Minibinder recognition of an acetyltransferase-like protein from Deinococcus

The target sequence was: MTGDLQVRNDAAQSRYELTQGGEVLGYAEYEAQGDTLDFTHTQVSEEHQGEGLGERLVRGALDDVRAQGQKVIASCPFVGSFIRKHAEYGDLLA

The starting minibinder, 64 residues long, was: SEFVDLDKLTPEEIEILRELASTPEERAIARAMARDPEYRKVGYAYLMYADIGVPIEELLEMFA

Co-folded model of the target and the binder:
Amino acid sequence: MTGDLQVRNDAAQSRYELTQGGEVLGYAEYEAQGDTLDFTHTQVSEEHQGEGLGERLVRGALDDVRAQGQKVIASCPFVGSFIRKHAEYGDLLA
Amino acid sequence: SEFVDLDKLTPEEIEILRELASTPEERAIARAMARDPEYRKVGYAYLMYADIGVPIEELLEMFA
Repeated sequence: MTGDLQVRNDAAQSRYELTQGGEVLGYAEYEAQGDTLDFTHTQVSEEHQGEGLGERLVRGALDDVRAQGQKVIASCPFVGSFIRKHAEYGDLLA
Repeated sequence: SEFVDLDKLTPEEIEILRELASTPEERAIARAMARDPEYRKVGYAYLMYADIGVPIEELLEMFA
């Protein structure tokens, strides 16, 4: 387990980022609609690719969405599939 | 650095994914594909979705 992997919300760019030592390894873009975030695109780095980075990114993003009291629309298929396969996040669906 | 888009596959990439689905060692082959610039997108798409529990048949249905 790497201790410096972090998921953060970059609200200025409307995306959650998975970072390691300040470097962006992937991101999930969203469109904010009031208290609901519509996740529209998911992208991962070609250079720092390891298995599980997409799951770590989306899990961290949805954990933050829950902590902020927000809801989710999953327009991108990766986030939609993640929620479908991880029922503990189903209550976030708007 | 460049990013791999997990939102969609081209018709050519979908066909490569179909060929992968017909193999008995799809995960091992997908790892090799992920290291090859020509097949990297399909390899990563398979691996990323498989890691979150999406089997390749479901992945094909989503994008076909």

The site combined an exposed stretch of target backbone, from T42 to E46, with a largely hydrophobic patch around target P77, F78 and F82, bordered by the basic R84 and K85. The binder's short N-terminal strand paired with that backbone, while its third and fourth helices covered the patch. No experiments were used: all structures and binding outcomes were computational predictions. Each round was compared with the parent sequence, the best design up to that point. Residues below belong to the binder unless assigned to the target.

Round 1 changed S to K at position 22 and D to E at position 51. For this binder, the pair was predicted to hinder binding greatly. Position 22 lay outside the interface. In the third helix, E51 kept aspartate's hydrogen bond to the backbone of target G52 and added packing there, so the contacts did not explain the loss.

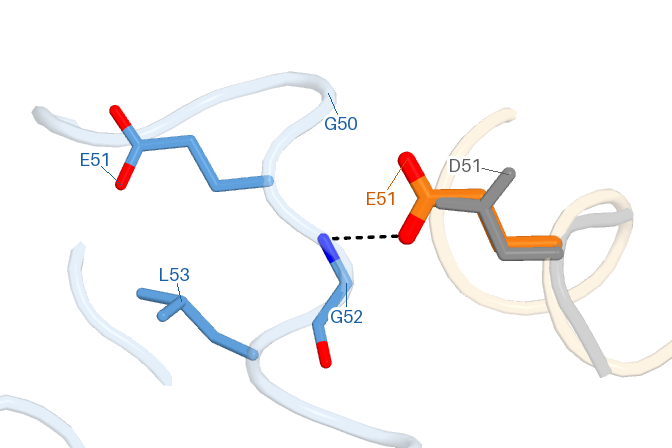
D to E at position 51 near target E51 and G52, with the old side chain gray, the new one orange and target residues blue. These views use one predicted model apiece and draw its polar contacts as dashes; a bond that most other predictions lack is treated as absent in the text.

Round 2 changed E to P at position 2 and M to N at position 48, pushing predicted binding upward. P2 preserved the backbone hydrogen bond to target E46. In the third helix, M48 had rested on target V44, whereas N48 hydrogen-bonded to the backbone of target G54 and lay against target F78. A short amide plausibly suited this partly polar spot, although neither mutation was tested alone. Both were carried forward.

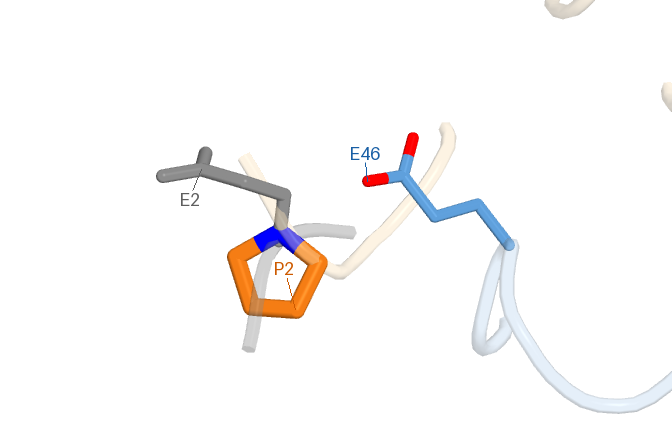
E to P at position 2, beside target E46.

In round 3, the mutation of D to S at position 5 boosted predicted affinity. Aspartate had only grazed target T42 and Q43; with serine, this strand position gained a backbone hydrogen bond to target Q43. Nearby, D7 regained a hydrogen bond to target H41 and lost one to target F78. A small neutral residue may have let the strands settle together better. S5 joined the parent sequence.

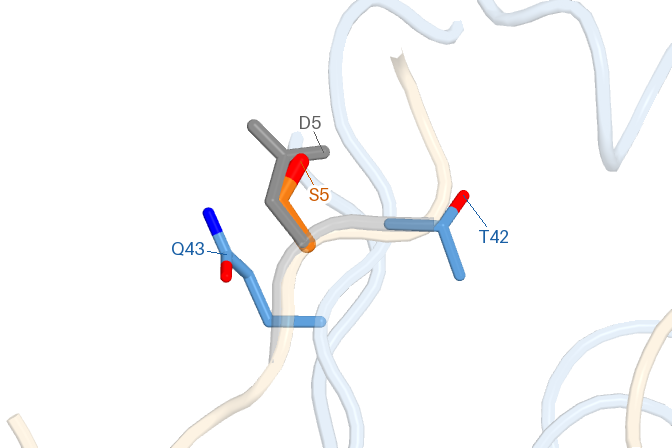
D to S at position 5, beside target T42 and Q43.

Round 4 changed L to P at position 6. Against the parent sequence, the variant lost heavily on predicted affinity. Leucine, just past the strand, had made a backbone hydrogen bond with target T42 and nestled among target T42, V44 and F78. Proline, which has no backbone NH to donate, kept only the F78 contact, and neighboring D7 let go of target H41 and T42.

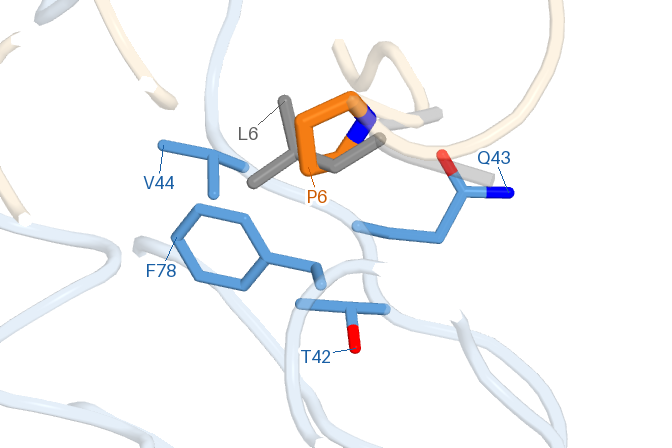
L to P at position 6, with target T42, V44 and F78.

Round 5 changed F to K at position 3, L to W at position 6, N to L at position 48 and G to Q at position 53. The set was expected to weaken binding severely, and no reliable bound arrangement emerged. Removing the F3 ring from its broad seat around target Y27 and Q43 may have contributed, as may crowding at position 6.

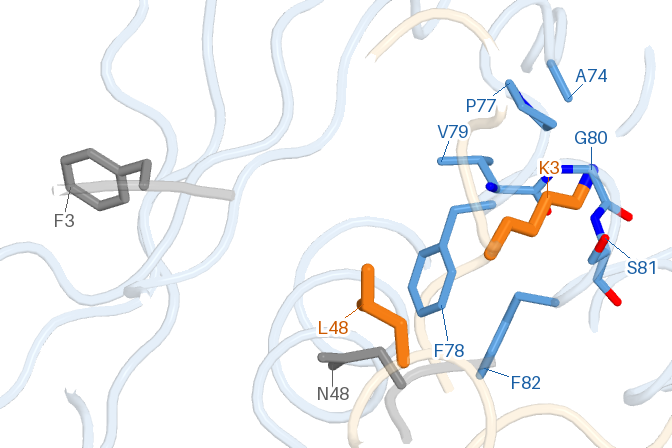
F to K at position 3 and N to L at position 48, overlaid on the parent pose, with target P77, F78 and F82.

Adding S to K at position 1, L to A at position 6, L to F at position 47 and I to V at position 52 in round 6 made modelled binding much weaker. K1 and F47 merely brushed the target. A6 no longer reached target V44, V52 fell short of target S81 and F82, and N48 lost its bond to target G54. The smaller side chains probably underfilled the hydrophobic patch.

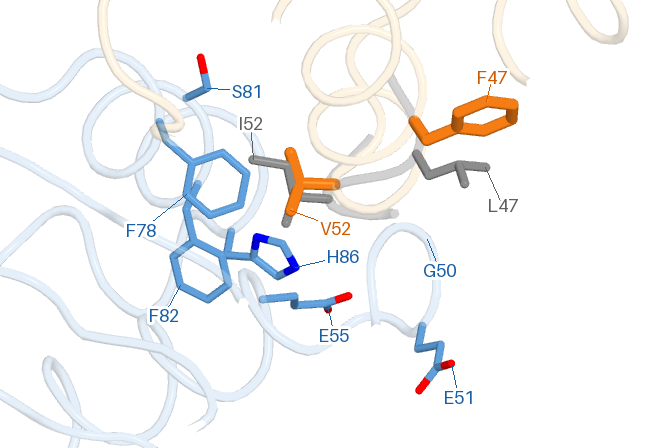
I to V at position 52 and L to F at position 47, with target G50, E55, F78 and F82.

Round 7 changed L to K at position 6, R to E at position 40, V to I at position 54 and P to S at position 55. Together they were predicted to hinder binding greatly. The variant could not be placed with confidence, but charge offered a possible reason: lysine replaced a nonpolar anchor, and glutamate replaced an arginine that had formed a salt bridge with target E46.

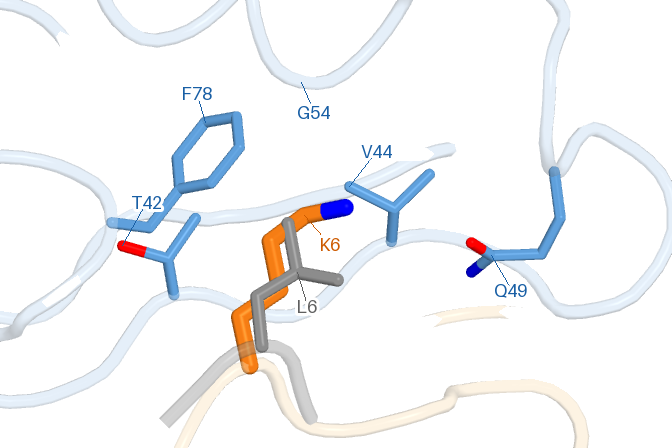
L to K at position 6, with target T42, V44 and F78.

Round 8 changed S to A at position 22, which moved predicted binding essentially nowhere. Neither residue at this first-helix position made lasting contact with the target, and the parent sequence kept its serine.

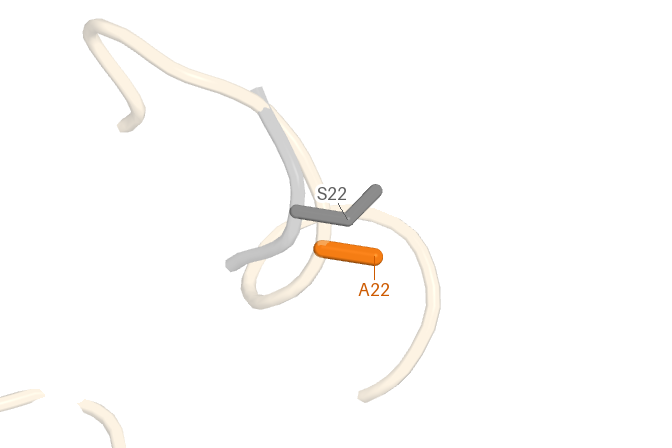
S to A at position 22, with no target residue close enough to draw.

Round 9 changed F to I at position 3, S to G at position 5, Y to F at position 49 and E to R at position 58. These mutations badly compromised predicted affinity. I3 covered less of the target's strands, and G5 lost the bond to target Q43. F49 kept its packing but lacked the hydroxyl that had bonded to target F78's backbone. Charge reversal in the fourth helix removed the salt bridges to target R84 and K85. No single loss could be blamed.

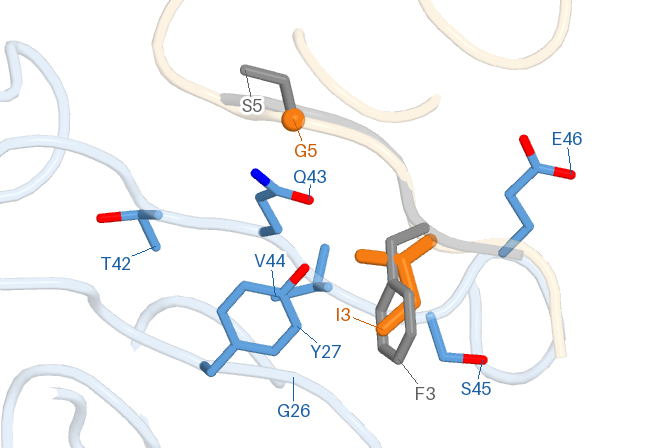
F to I at position 3 and S to G at position 5, with target Y27, Q43 and V44.

Round 10 changed S to F at position 5 and P to V at position 55. The variant fell far behind the parent sequence in predicted affinity, and its placement was uncertain. P55 had only skimmed target K85, so the bulky ring introduced beside target Q43 was the likelier, though unproven, cause.

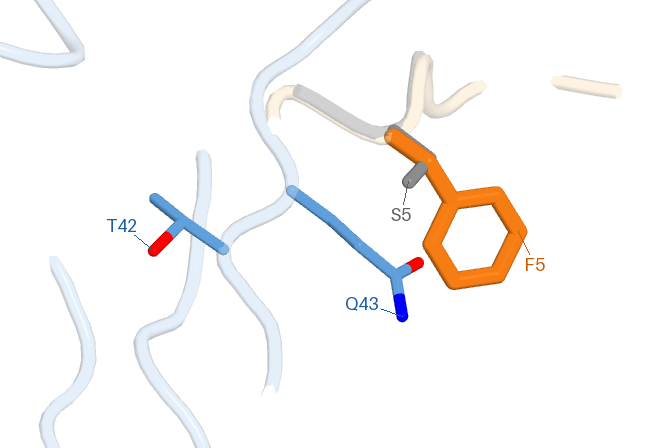
S to F at position 5, beside target T42 and Q43.

Round 11 changed P to E at position 2, S to D at position 5, S to E at position 22 and N to M at position 48. This was expected to weaken binding sharply. Apart from E22, outside the interface, it restored the starting sequence. Hydrogen bonds to target Q43 and G54 gave way to simple packing on target Q43 and V44, suggesting that those polar contacts mattered.

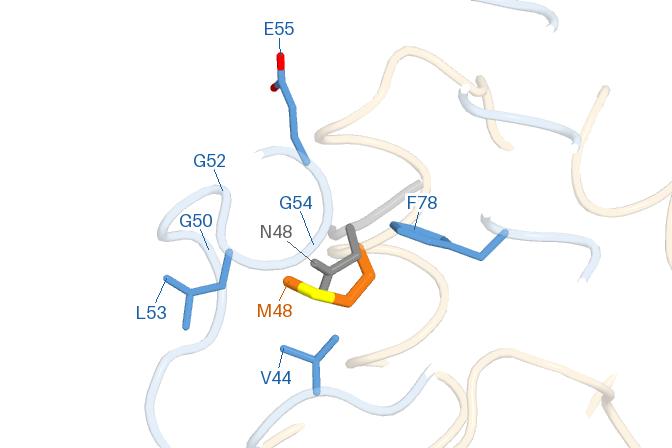
N to M at position 48, with target V44, G54 and F78.

Introducing P to F at position 2, L to D at position 6, D to G at position 7 and R to A at position 31 in round 12 made computed binding far weaker. The strand slipped by a residue, with F2 taking the seat of F3 near target Y27. D6 turned to target H41 and P77, leaving leucine's former partners, while G7 and A31 made no stable contact.

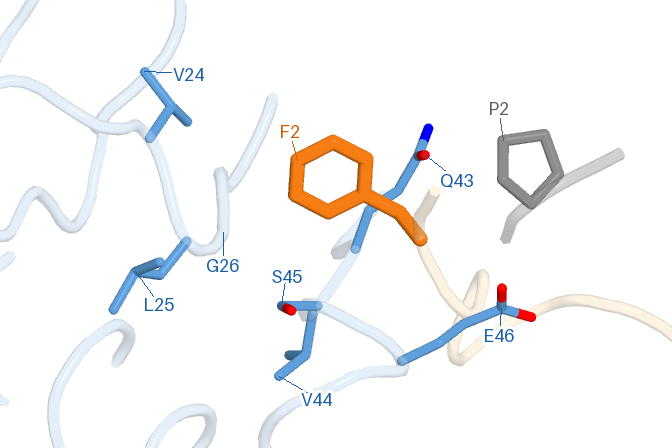
P to F at position 2, with the parent overlaid on the variant's pose near target V24, G26, Q43 and S45.

Round 13 changed V to F at position 4 and Y to I at position 49. For this binder, the pair greatly hindered predicted binding and yielded no dependable complex. V4 had paired with target V44, and Y49 had spanned target P77, F78 and S81. Isoleucine offered neither tyrosine's reach nor its hydroxyl, which may have been part of the cost.

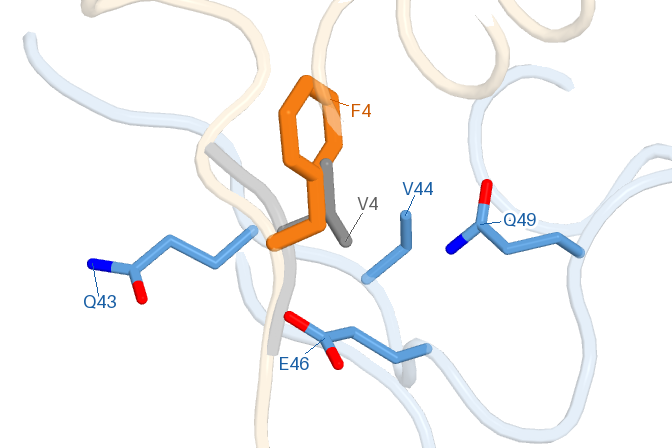
V to F at position 4, with target V44, E46 and Q49.

Round 14 changed D to L at position 7, R to H at position 27, Y to K at position 44 and Y to M at position 49, pushing predicted binding steeply downward. The new contacts could not be resolved. R27 had been free of the target, but D7, Y44 and Y49 had hydrogen-bonded to target H41, E46 and F78, respectively, so both parts of the interface probably suffered.

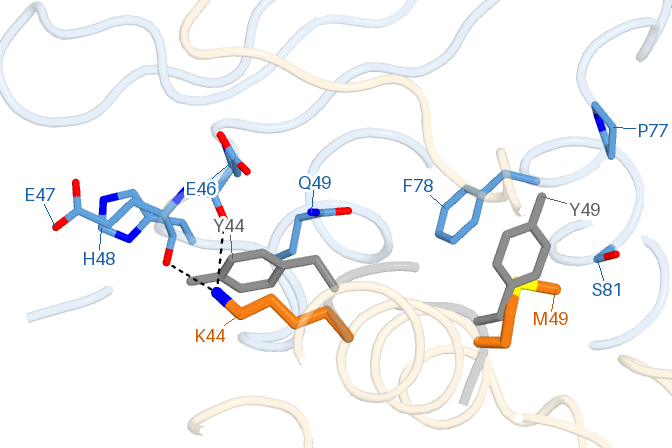
Y to K at position 44 and Y to M at position 49, with target E46, Q49, P77 and F78.

In round 15, the mutation of L to Y at position 6 severely compromised predicted affinity. Tyrosine kept the backbone bond to target T42 and even added a hydrogen bond to target Q49. However, it stopped packing against target T42, and N48 lost its hold on target G54 and F78. The larger ring apparently made its new contact at a neighbor's expense.

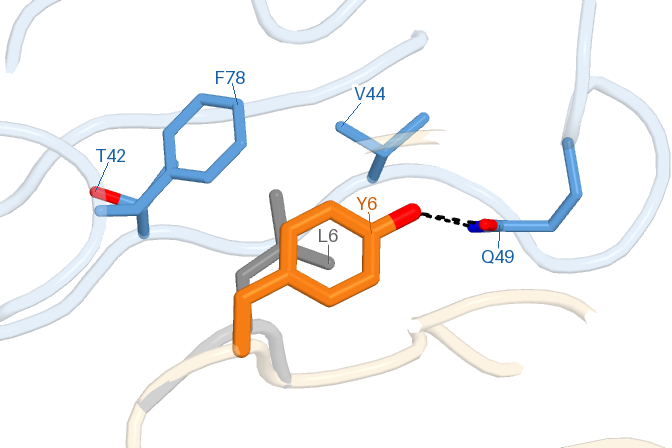
L to Y at position 6, with target T42, V44, Q49 and F78.

Round 16 changed Y to T at position 49 and M to I at position 62. Against the parent sequence, the variant lost by a wide margin on predicted affinity. T49 touched only target F78, without tyrosine's hydrogen bond, and N48 parted from target G54. I62 extended its contacts from target P77 to S81 and R84, evidently without making up the difference.

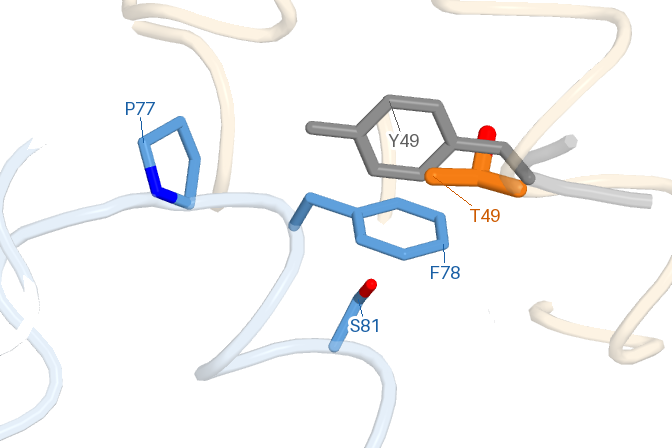
Y to T at position 49, with target P77, F78 and S81.

Round 17 changed E to D at position 25, D to E at position 36, G to A at position 43 and E to R at position 61. The set was expected to improve binding. None of these positions steadily touched the target, and F3 lost contact with target V24 and G26, so the interface did not explain the gain. Alanine may have stabilized the third helix, but it was not tested alone. All four mutations were carried forward.

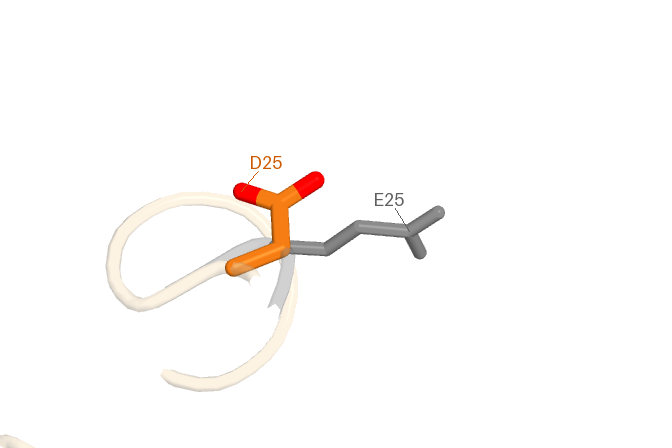
E to D at position 25, with no target residue close enough to draw.

Adding P to Y at position 2, F to Y at position 3, V to F at position 4 and N to M at position 48 in round 18 made modelled binding much weaker. The strand kept its backbone pairing, and Y3 gained contacts with target V24, L25 and G26. M48, however, traded asparagine's interactions with target Q49, G54 and F78 for packing on target V44, perhaps outweighing those gains.

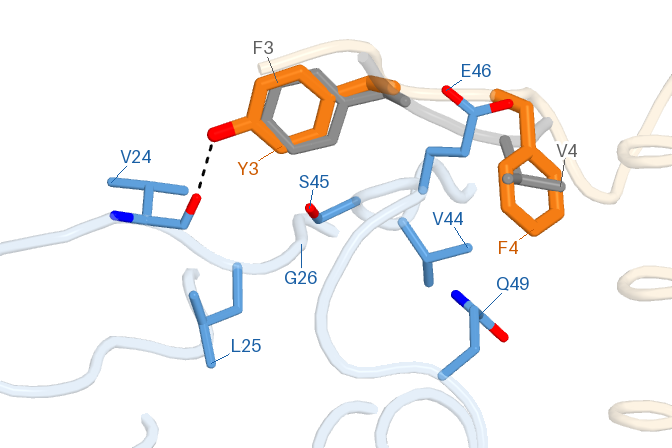
F to Y at position 3 and V to F at position 4, with target V24, G26, V44 and E46.

Round 19 changed V to Y at position 4 and L to Q at position 6. The pair was predicted to hinder binding greatly. Both positions kept their contacts, but D7 left target P77 and N48 lost its bond to target G54. Burying a polar amide against target V44 and F78 may have carried a desolvation cost.

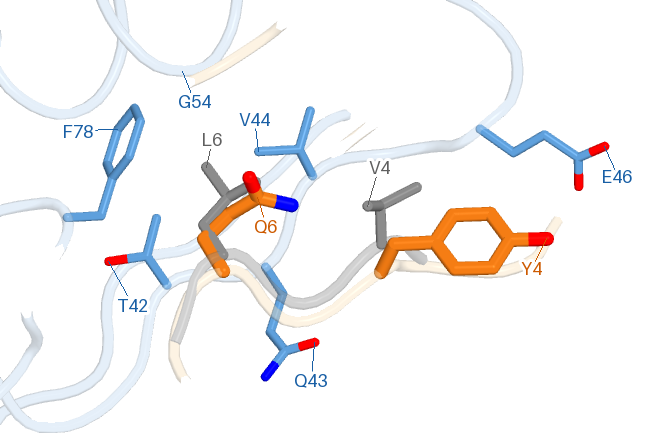
L to Q at position 6 and V to Y at position 4, with target T42, V44, E46 and F78.

The best design came from round 17 and also carried the mutations of rounds 2 and 3. It had a confidently modelled interface and was predicted to bind far better than the starting minibinder.

Its sequence was: SPFVSLDKLTPEEIEILRELASTPDERAIARAMAREPEYRKVAYAYLNYADIGVPIEELLRMFA

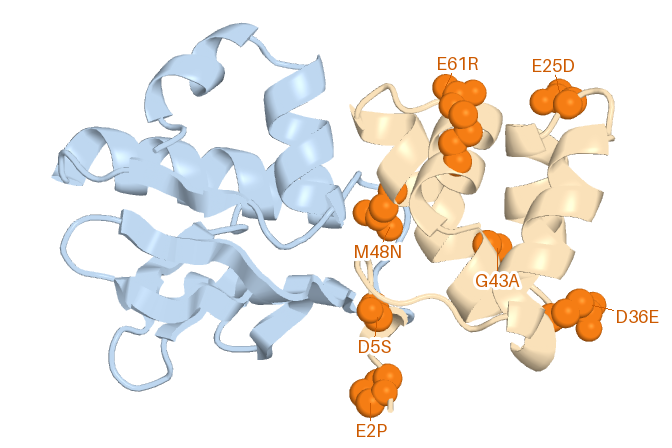
The final complex, with the target pale blue, the binder pale orange and side chains that differ from the start as orange spheres.

The predictions favored a binder whose backbone at positions 2, 4 and 6 paired with target E46, V44 and T42. The clearest side-chain preferences were for a small, neutral serine at position 5 and a medium-sized aliphatic leucine at position 6. Evidence from combined mutations also favored an aromatic ring at position 3, aspartate at 7 beside target H41, and asparagine at 48 reaching the backbone of target G54. Around target F78, it favored tyrosine at 49 and isoleucine at 52, with glutamate at 58 facing target R84 and K85.

The predictions argued against proline, bulky rings or polar groups at position 6, smaller side chains over the hydrophobic patch, and charge reversals at positions 40 and 58. Extra aromatic contact brought no predicted benefit in variants that lost the hydrogen bond between N48 and target G54.